The binder covers a largely helical patch of a transcriptional regulator from Rhodospirillales, where hydrophobic side chains lie among a few charged and polar ones.

The target sequence: MTDTPNPIDIQVGARVKLRRQLLGLSQTDLADSLGLTFQQVQKYEKGTNRVSASKLYQLSQTLDVPVAFFFDGLGGEAAETAEVPALTADAVRLVAAFETIHDQAIRAQVVQITRAISAAQPAAVDERLVSAARQAAE

The starting design, an 81-residue minibinder: SEAEFRRFLRNLREIFELILEAAEFLAAEHVERVLERFARLERVVMSRVAAQGNPERYRRARRLFRAAERGFERILRRRRQ

Predicted structure:
């Protein structure tokens, strides 16, 4: 009926996609678990097909999160933005790999490497590269 | 288990690929600092793998780290040339 998807359905779908990706599950894997087609899962994730309460509960069990997870970022002030903080594809890959490492000493070293890179990539990193290139050309 | 070890190495390689991708955008000075910290990670990982008493696992882990080290060396070479 309406041309515009409901913002809440968009948010729920984005959260489903986020958690599925963090667990390394394909859309087909999720569809099989729910007794759905791949295309139906695709529509849920885009927010173009509304998730029934029963399917949302099944999703919470399959994705190992409370139902409330799918509504994070909604409510009072959060609802006004209707924005879900999206992880970039690289961030998803990093989190997925890091969460499989349980040795604390190894985890600490990976964190330290990440911090060293972050400290070297200030907002002015592009400015530094431009300055270095200009100096080399002069 | 062997499956767990293979999964561990695969995930570590994924992290290394991301580190190398990020390092492409760093000045040589910063790449050298990252490489120094990477060597600390190598020592910890290789110590843990050596403790397992499996020479094949040790060789596979060592190969992973040498591949990453070659990646850093290529980045540094480009920065110096």
């Amino acid at each position: 009926m309406t041309d515009t998807p409901n913002p809440i359905d968009i948010q729920v779908g984005a959260r489903v996609k986020l958690r599925r990706q963090l667990l390394g599950l394909s859309q087909t894997d999720l569809a099989d678990s729910l007794g759905l087609t791949f295309q139906q899962v695709q529509k849920y994730e885009k927010g173009t097909n509304r998730v029934s309460a029963s399917k949302l509960y099944q999703l919470s069990q399959t994705l190992d999160v409370p139902v409330a997870f799918f509504f994070d970022g909604l409510g009072g002030e959060a609802a006004e933005t209707a924005e879900v903080p999206a992880l970039t594809a690289d961030a998803v890959r990093l989190v997925a790999a890091f969460e499989t490492i349980h040795d604390q000493a190894i985890r600490a070293q990976v964190v330290q490497i990440t911090r060293a890179i972050s400290a070297a990539q200030p907002a002015a990193v592009d400015e530094r590269l431009v300055s270095a290139a200009r100096q080399a050309a002069e | 288990s062997e499956a767990e070890f293979r999964r561990f190495l695969r995930n570590l390689r994924e992290i290394f690929e991301l580190i190398l991708e990020a390092a492409e955008f760093l000045a040589a000075e910063h790449v050298e600092r990252v490489l120094e910290r990477f060597a600390r990670l190598e020592r910890v990982v290789m110590s843990r793998v050596a403790a397992q008493g499996n020479p094949e696992r040790y060789r596979r882990a060592r190969r992973l780290f040498r591949a990453a080290e070659r990646g850093f060396e290529r980045i540094l070479r480009r920065r110096r040339q």

Residues numbered 90 and above belong to the target here, and all lower numbers to the binder, whose first two helices face the patch. Every structure and binding effect below is a model prediction and should not be taken as an experimental result.

Problem: Is A23V predicted to be good or bad for binding?

Solution: Good. Ala23, in helix 1, makes no lasting target contact, whereas valine reaches Ile117, probably extending the hydrophobic interface. Glu21 also gains a salt bridge to Arg93. This mutant becomes the running best.

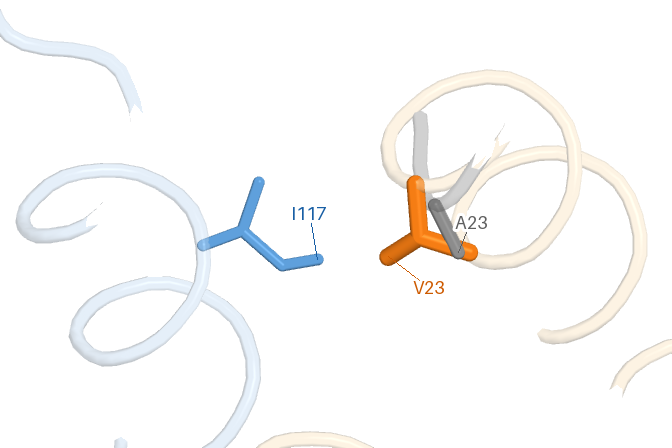
A23V beside Ile117, with the old side chain gray, the new one orange and the target's residues blue. Here and below, any dashes link polar atoms that lie close in one sampled model; the text follows the consensus of the predictions, so the two can differ.

Problem: In the model, does N11A/R37E improve binding, or is it a liability?

Solution: It improves binding. Ala11 gives up asparagine's hydrogen bond to Thr100, keeps Ala97 and picks up Ile101. In helix 2, Arg37 only grazes the target, while glutamate hydrogen-bonds to Gln109 and rests against Ile113. Ile15 also reaches Val110. We cannot divide the credit, and both mutations carry forward.

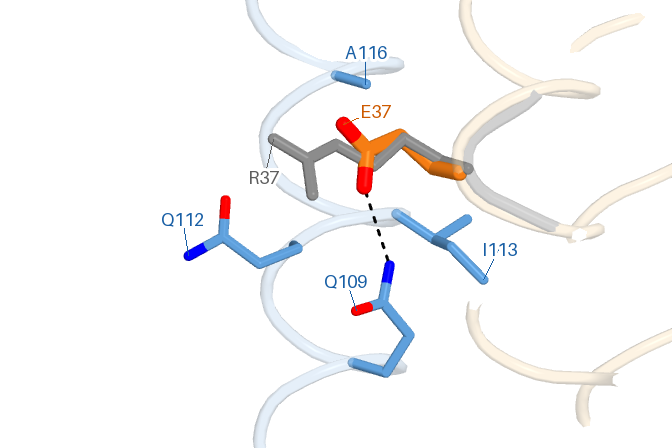
R37E with Gln109, Gln112, Ile113 and Ala116.

Problem: Is the V34T/L41Q mutant expected to hold onto the target as well as the running best?

Solution: No, far less well, and it cannot be placed reliably on the target. In the running best, Val34 covers Ala116 and Ile117, while Leu41 nestles among Ile106, Gln109, Val110 and Ile113. Polar replacements probably suit this greasy surface poorly.

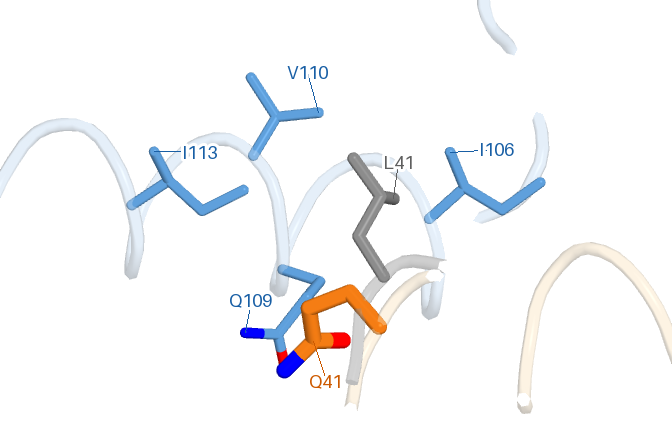
L41Q, overlaid on the earlier design's pose, with Ile106, Gln109, Val110 and Ile113.

Problem: Predict the consequence of E14G/R40E/V44A/R48L for target engagement.

Solution: Probably much weaker engagement. Gly14 loses glutamate's salt bridge to Arg93, and Glu17 and Glu21 lose theirs too. Leu48 cannot pair with Asp103 as arginine does, and Ala44 only brushes Ile106, where valine covers it and Ala105. Position 40 still touches Gln109. No single culprit can be picked out.

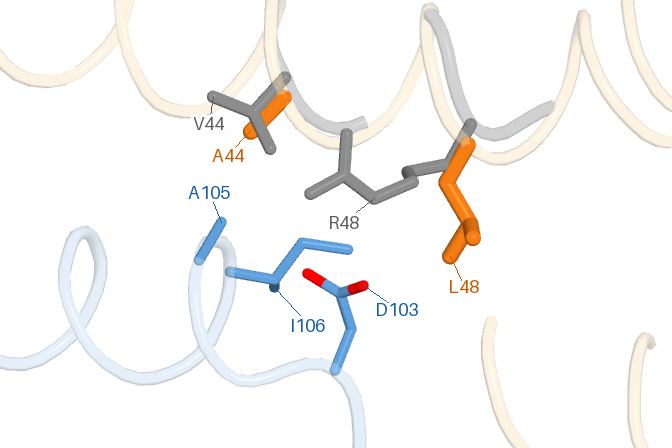
R48L and V44A with Asp103, Ala105 and Ile106.

Problem: Suppose we swap in A11I. Would that be a predicted upgrade for binding?

Solution: No, a large downgrade. Isoleucine adds Thr100 to alanine's contacts, but Phe8 loses Ile101, Glu14 loses Ala97 and Ile15 loses Val110. The branched side chain seems to wedge helix 1 away from the target.

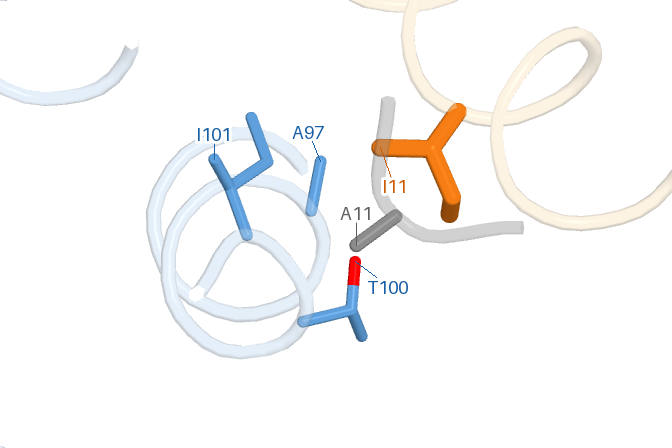
A11I with Ala97, Thr100 and Ile101.

Problem: Is the A22L/E37Q mutant computed to be a stronger binder?

Solution: No, a weaker one. Leu22 meets Ile117 just as alanine does, so its bulk buys no new partner. Gln37 keeps Ile113 but drops the hydrogen bonding to Gln109, and the Glu21 salt bridge goes. Either mutation could be responsible.

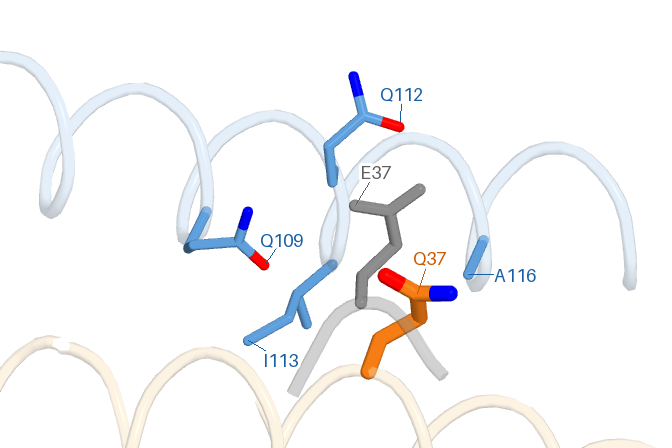
E37Q with Gln109, Gln112, Ile113 and Ala116.

Problem: Good or bad for predicted binding: I15F/R48K?

Solution: Very bad. Phe15 trades Ala97 for Leu94 and Ile113, while Leu41 loses Val110 and Glu21 its salt bridge. Lys48 preserves the pairing with Asp103, so crowding by the ring is the likelier explanation, though this mutant cannot prove it.

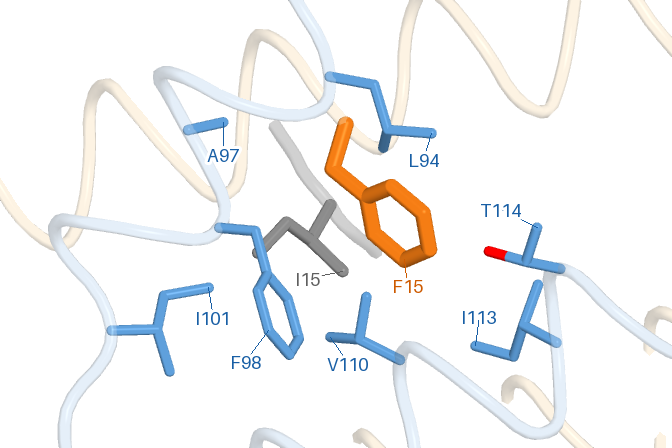
I15F among Leu94, Ala97, Val110, Ile113 and their neighbors.

Problem: Should we expect E21W to improve binding, or to be a liability?

Solution: A liability. Glu21 sits near the like charge of Asp90 but pairs with Arg93. Tryptophan removes both interactions and scarcely reaches Asp90. A large aromatic may simply be ill suited to this charged edge.

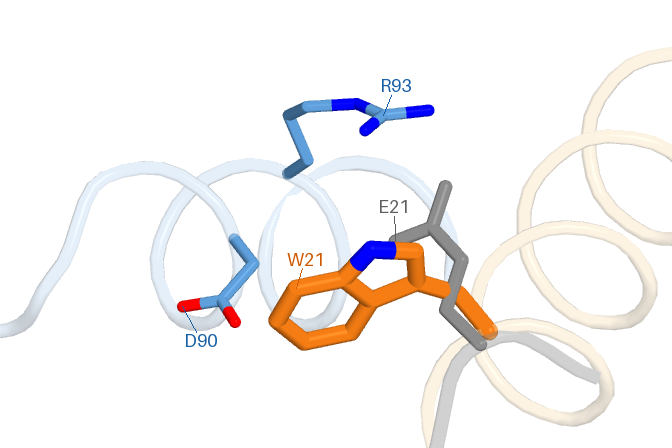
E21W with Asp90 and Arg93.

Problem: In the prediction, does the F8L mutant still hold onto the target as well as the running best?

Solution: Yes, about as well. Leucine lies against Ile101 and Ile106 as phenylalanine does, suggesting that the ring is dispensable. With no gain, Phe8 stays for now.

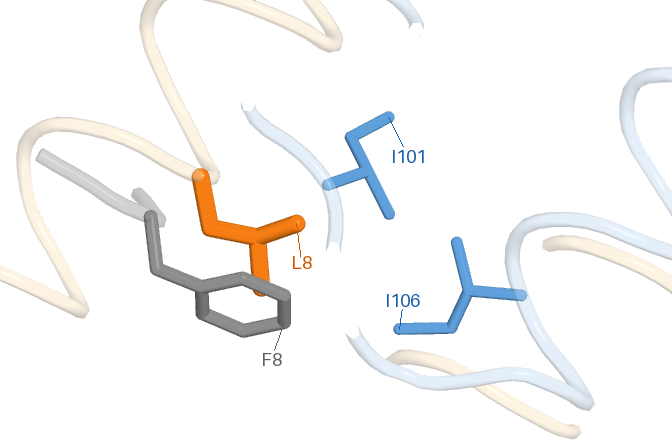
F8L with Ile101 and Ile106.

Problem: What would you predict for target engagement with I19M/H30N?

Solution: Probably no change. Methionine, also hydrophobic, keeps Ile113 and Ile117, and Asn30 keeps histidine's contact with Ala120. The Glu21 salt bridge disappears without evident cost, so its loss alone may not explain E21W. Neither mutation is kept.

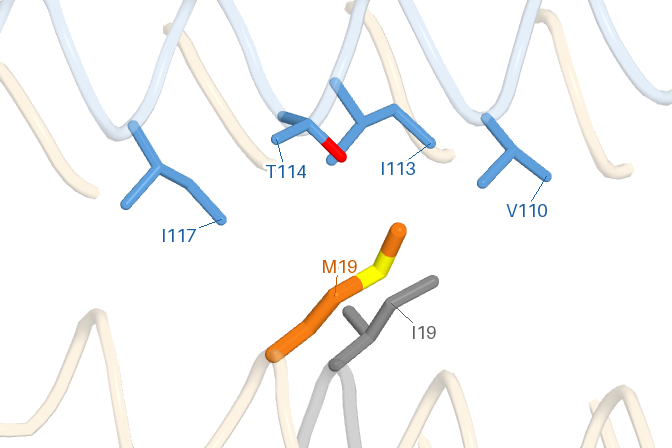
I19M with Val110, Ile113, Thr114 and Ile117.

Problem: Suppose someone introduces L18S/R48H. Would the model call that an upgrade for binding?

Solution: No, a steep downgrade. Leu18 spans Asp90, Arg93 and Leu94, whereas little serine hardly reaches Leu94. Histidine, usually uncharged, replaces the salt bridge to Asp103 with a hydrogen bond, and Ile15 loses Val110. Lost packing and lost charge may both contribute.

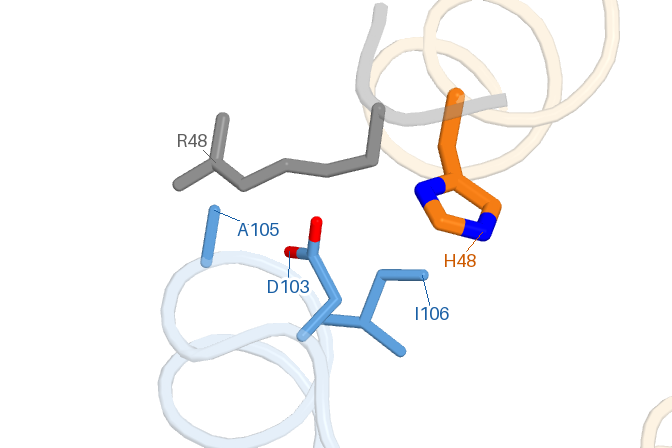
R48H with Asp103, Ala105 and Ile106.

Problem: Is the E37L mutant a stronger predicted binder?

Solution: No, it is expected to bind about as well. Leucine forfeits the hydrogen bonding to Gln109 but lies against Gln112 and Ile113, while Val34 loses Ala116. Packing can apparently substitute for polar contact here. Glu37 stays.

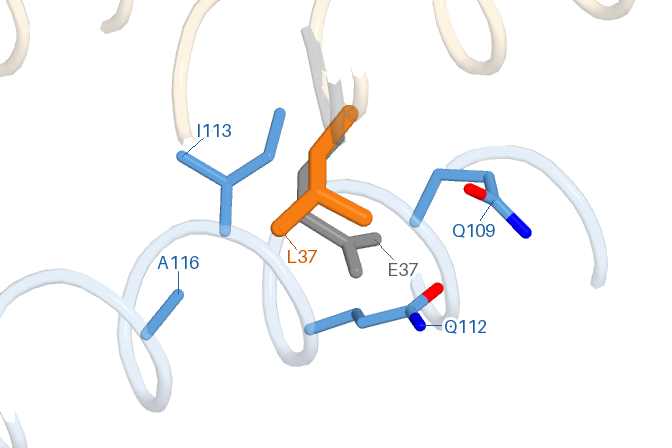
E37L with Gln109, Gln112, Ile113 and Ala116.

Problem: Is L12Y good or bad for modelled binding?

Solution: Bad, by a wide margin. Leu12 merely skims Ile101. Tyrosine settles against Ile101 and Ile106, but Phe8 loses both and Ala11 loses Ile101. As with A11I, the bigger residue appears to gain contact by displacing its neighbors.

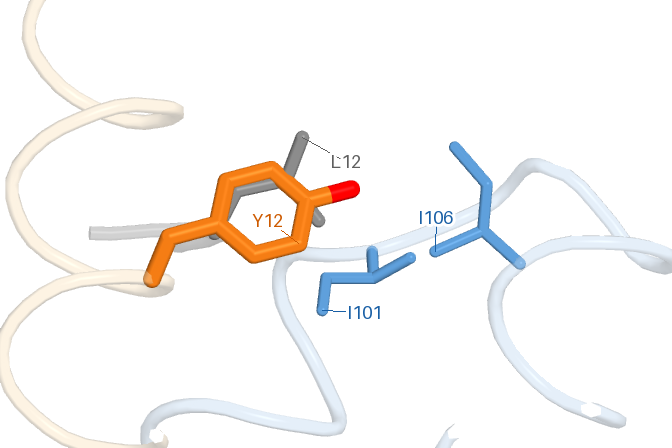
L12Y with Ile101 and Ile106.

Problem: Is E37I/L41I predicted to help binding, or to be a liability?

Solution: It is a liability. Ile37 exchanges hydrogen bonding for packing along Gln109, Gln112 and Ile113. Ile41 keeps only Gln109, abandoning leucine's hydrophobic partners. Val34 loses Ala116 and Ile117, and Glu21 its salt bridge. Since position 37 tolerates leucine, the altered branching at 41 is the stronger suspect, though it is not tested alone.

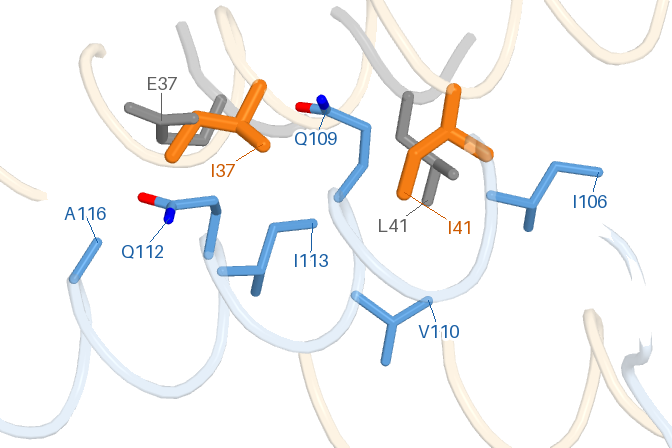
E37I and L41I with Ile106, Gln109, Val110 and Ile113.

Problem: Do we expect the F8L/H30G/L35W/R79A mutant to hold onto the target as well as the running best?

Solution: Yes, and even better. Leu8 retains Ile101 and Ile106, while Gly30 has only a faint touch on Ala120, less than histidine's. Positions 35, in helix 2, and 79, in helix 3, have no lasting target contact before or after. The contacts do not explain the gain, and F8L alone is neutral. All four mutations enter the running best.

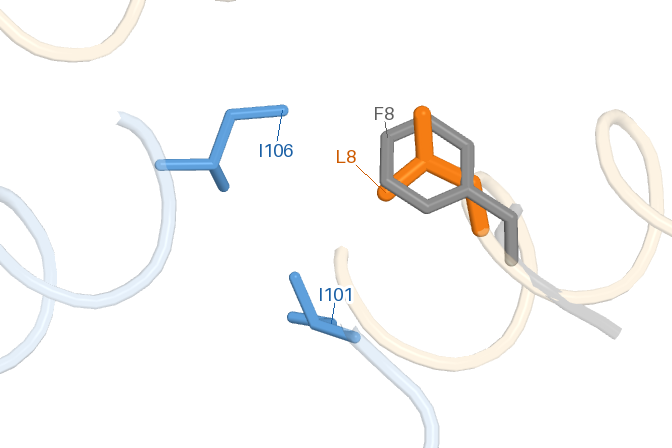
F8L with Ile101 and Ile106.

Problem: Predict what E24Q does to target engagement.

Solution: Probably nothing. Neither glutamate nor glutamine at this helix 1 position stays in touch with the target, so removing the charge likely matters little. Glu24 remains.

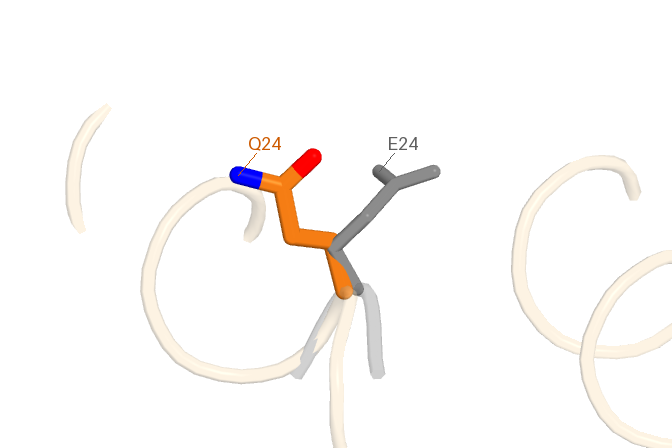
E24Q, with no target residue near enough to be drawn.

Problem: Suppose we try R40N. Would predicted binding get an upgrade?

Solution: No, more of a wash. Arginine and asparagine both just graze Gln109, suggesting that this helix 2 position contributes little. Arg40 remains.

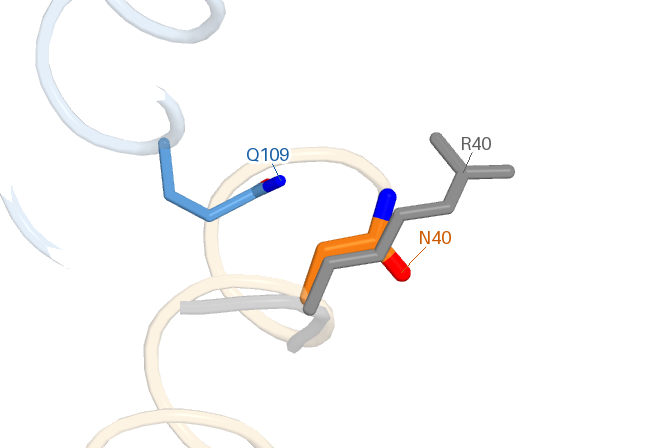
R40N with Gln109.

Problem: Does the model make the R48K mutant a stronger binder?

Solution: No, about the same, and Arg48 stays. Lysine maintains the salt bridge to Asp103 and touches Ile106, which Val44 loses. Either positive side chain seems to serve, which points further toward Phe15 as the trouble in I15F/R48K, although the background now differs.

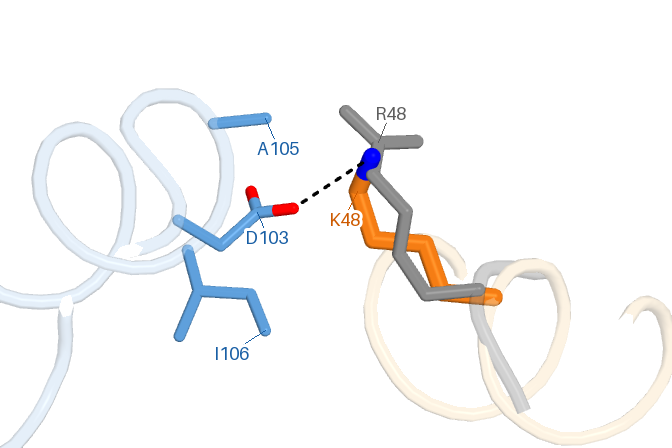
R48K with Asp103, Ala105 and Ile106.

The best design overall carries F8L/N11A/A23V/H30G/L35W/R37E/R79A. It is predicted to bind far better than the start, with a confidently modelled interface.

Its sequence: SEAEFRRLLRALREIFELILEAVEFLAAEGVERVWEEFARLERVVMSRVAAQGNPERYRRARRLFRAAERGFERILRRARQ

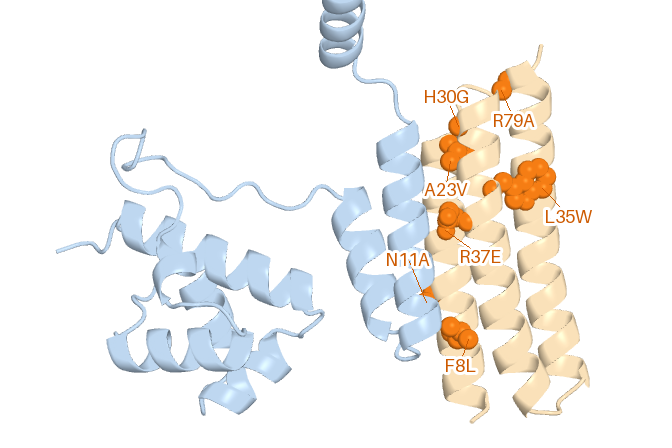
The final complex, with the target pale blue, the binder pale orange and the side chains that differ from the start as orange spheres.

What, then, does this target want? The predictions favor a closely fitted hydrophobic face. On helix 1, that means leucine or phenylalanine at 8 against Ile101 and Ile106, a small residue at 11 against Ala97 and Ile101, Ile15 against Ala97 and Val110, Leu18 over Leu94, and nonpolar residues at 19, 22 and 23 around Ile117. On helix 2, Val34 covers Ala116 and Ile117, Leu41 spans Ile106, Val110 and Ile113, and Val44 and Val45 meet Ile106.

At the edges, they favor complementary charge: Glu14 and Glu17 opposite Arg93, and arginine or lysine at 48 opposite Asp103. Position 37 accepts glutamate or leucine, and the final design keeps its contact with Ile113 without the hydrogen bonding to Gln109.

They argue against added bulk at 11, 12 and 21. Less certainly, because these mutations come in combinations, they also disfavor a ring at 15, polar residues at 18, 34 or 41, isoleucine at 41, and removing the charge at 14 or 48. A new contact seems worth little when it pushes its neighbors off the target.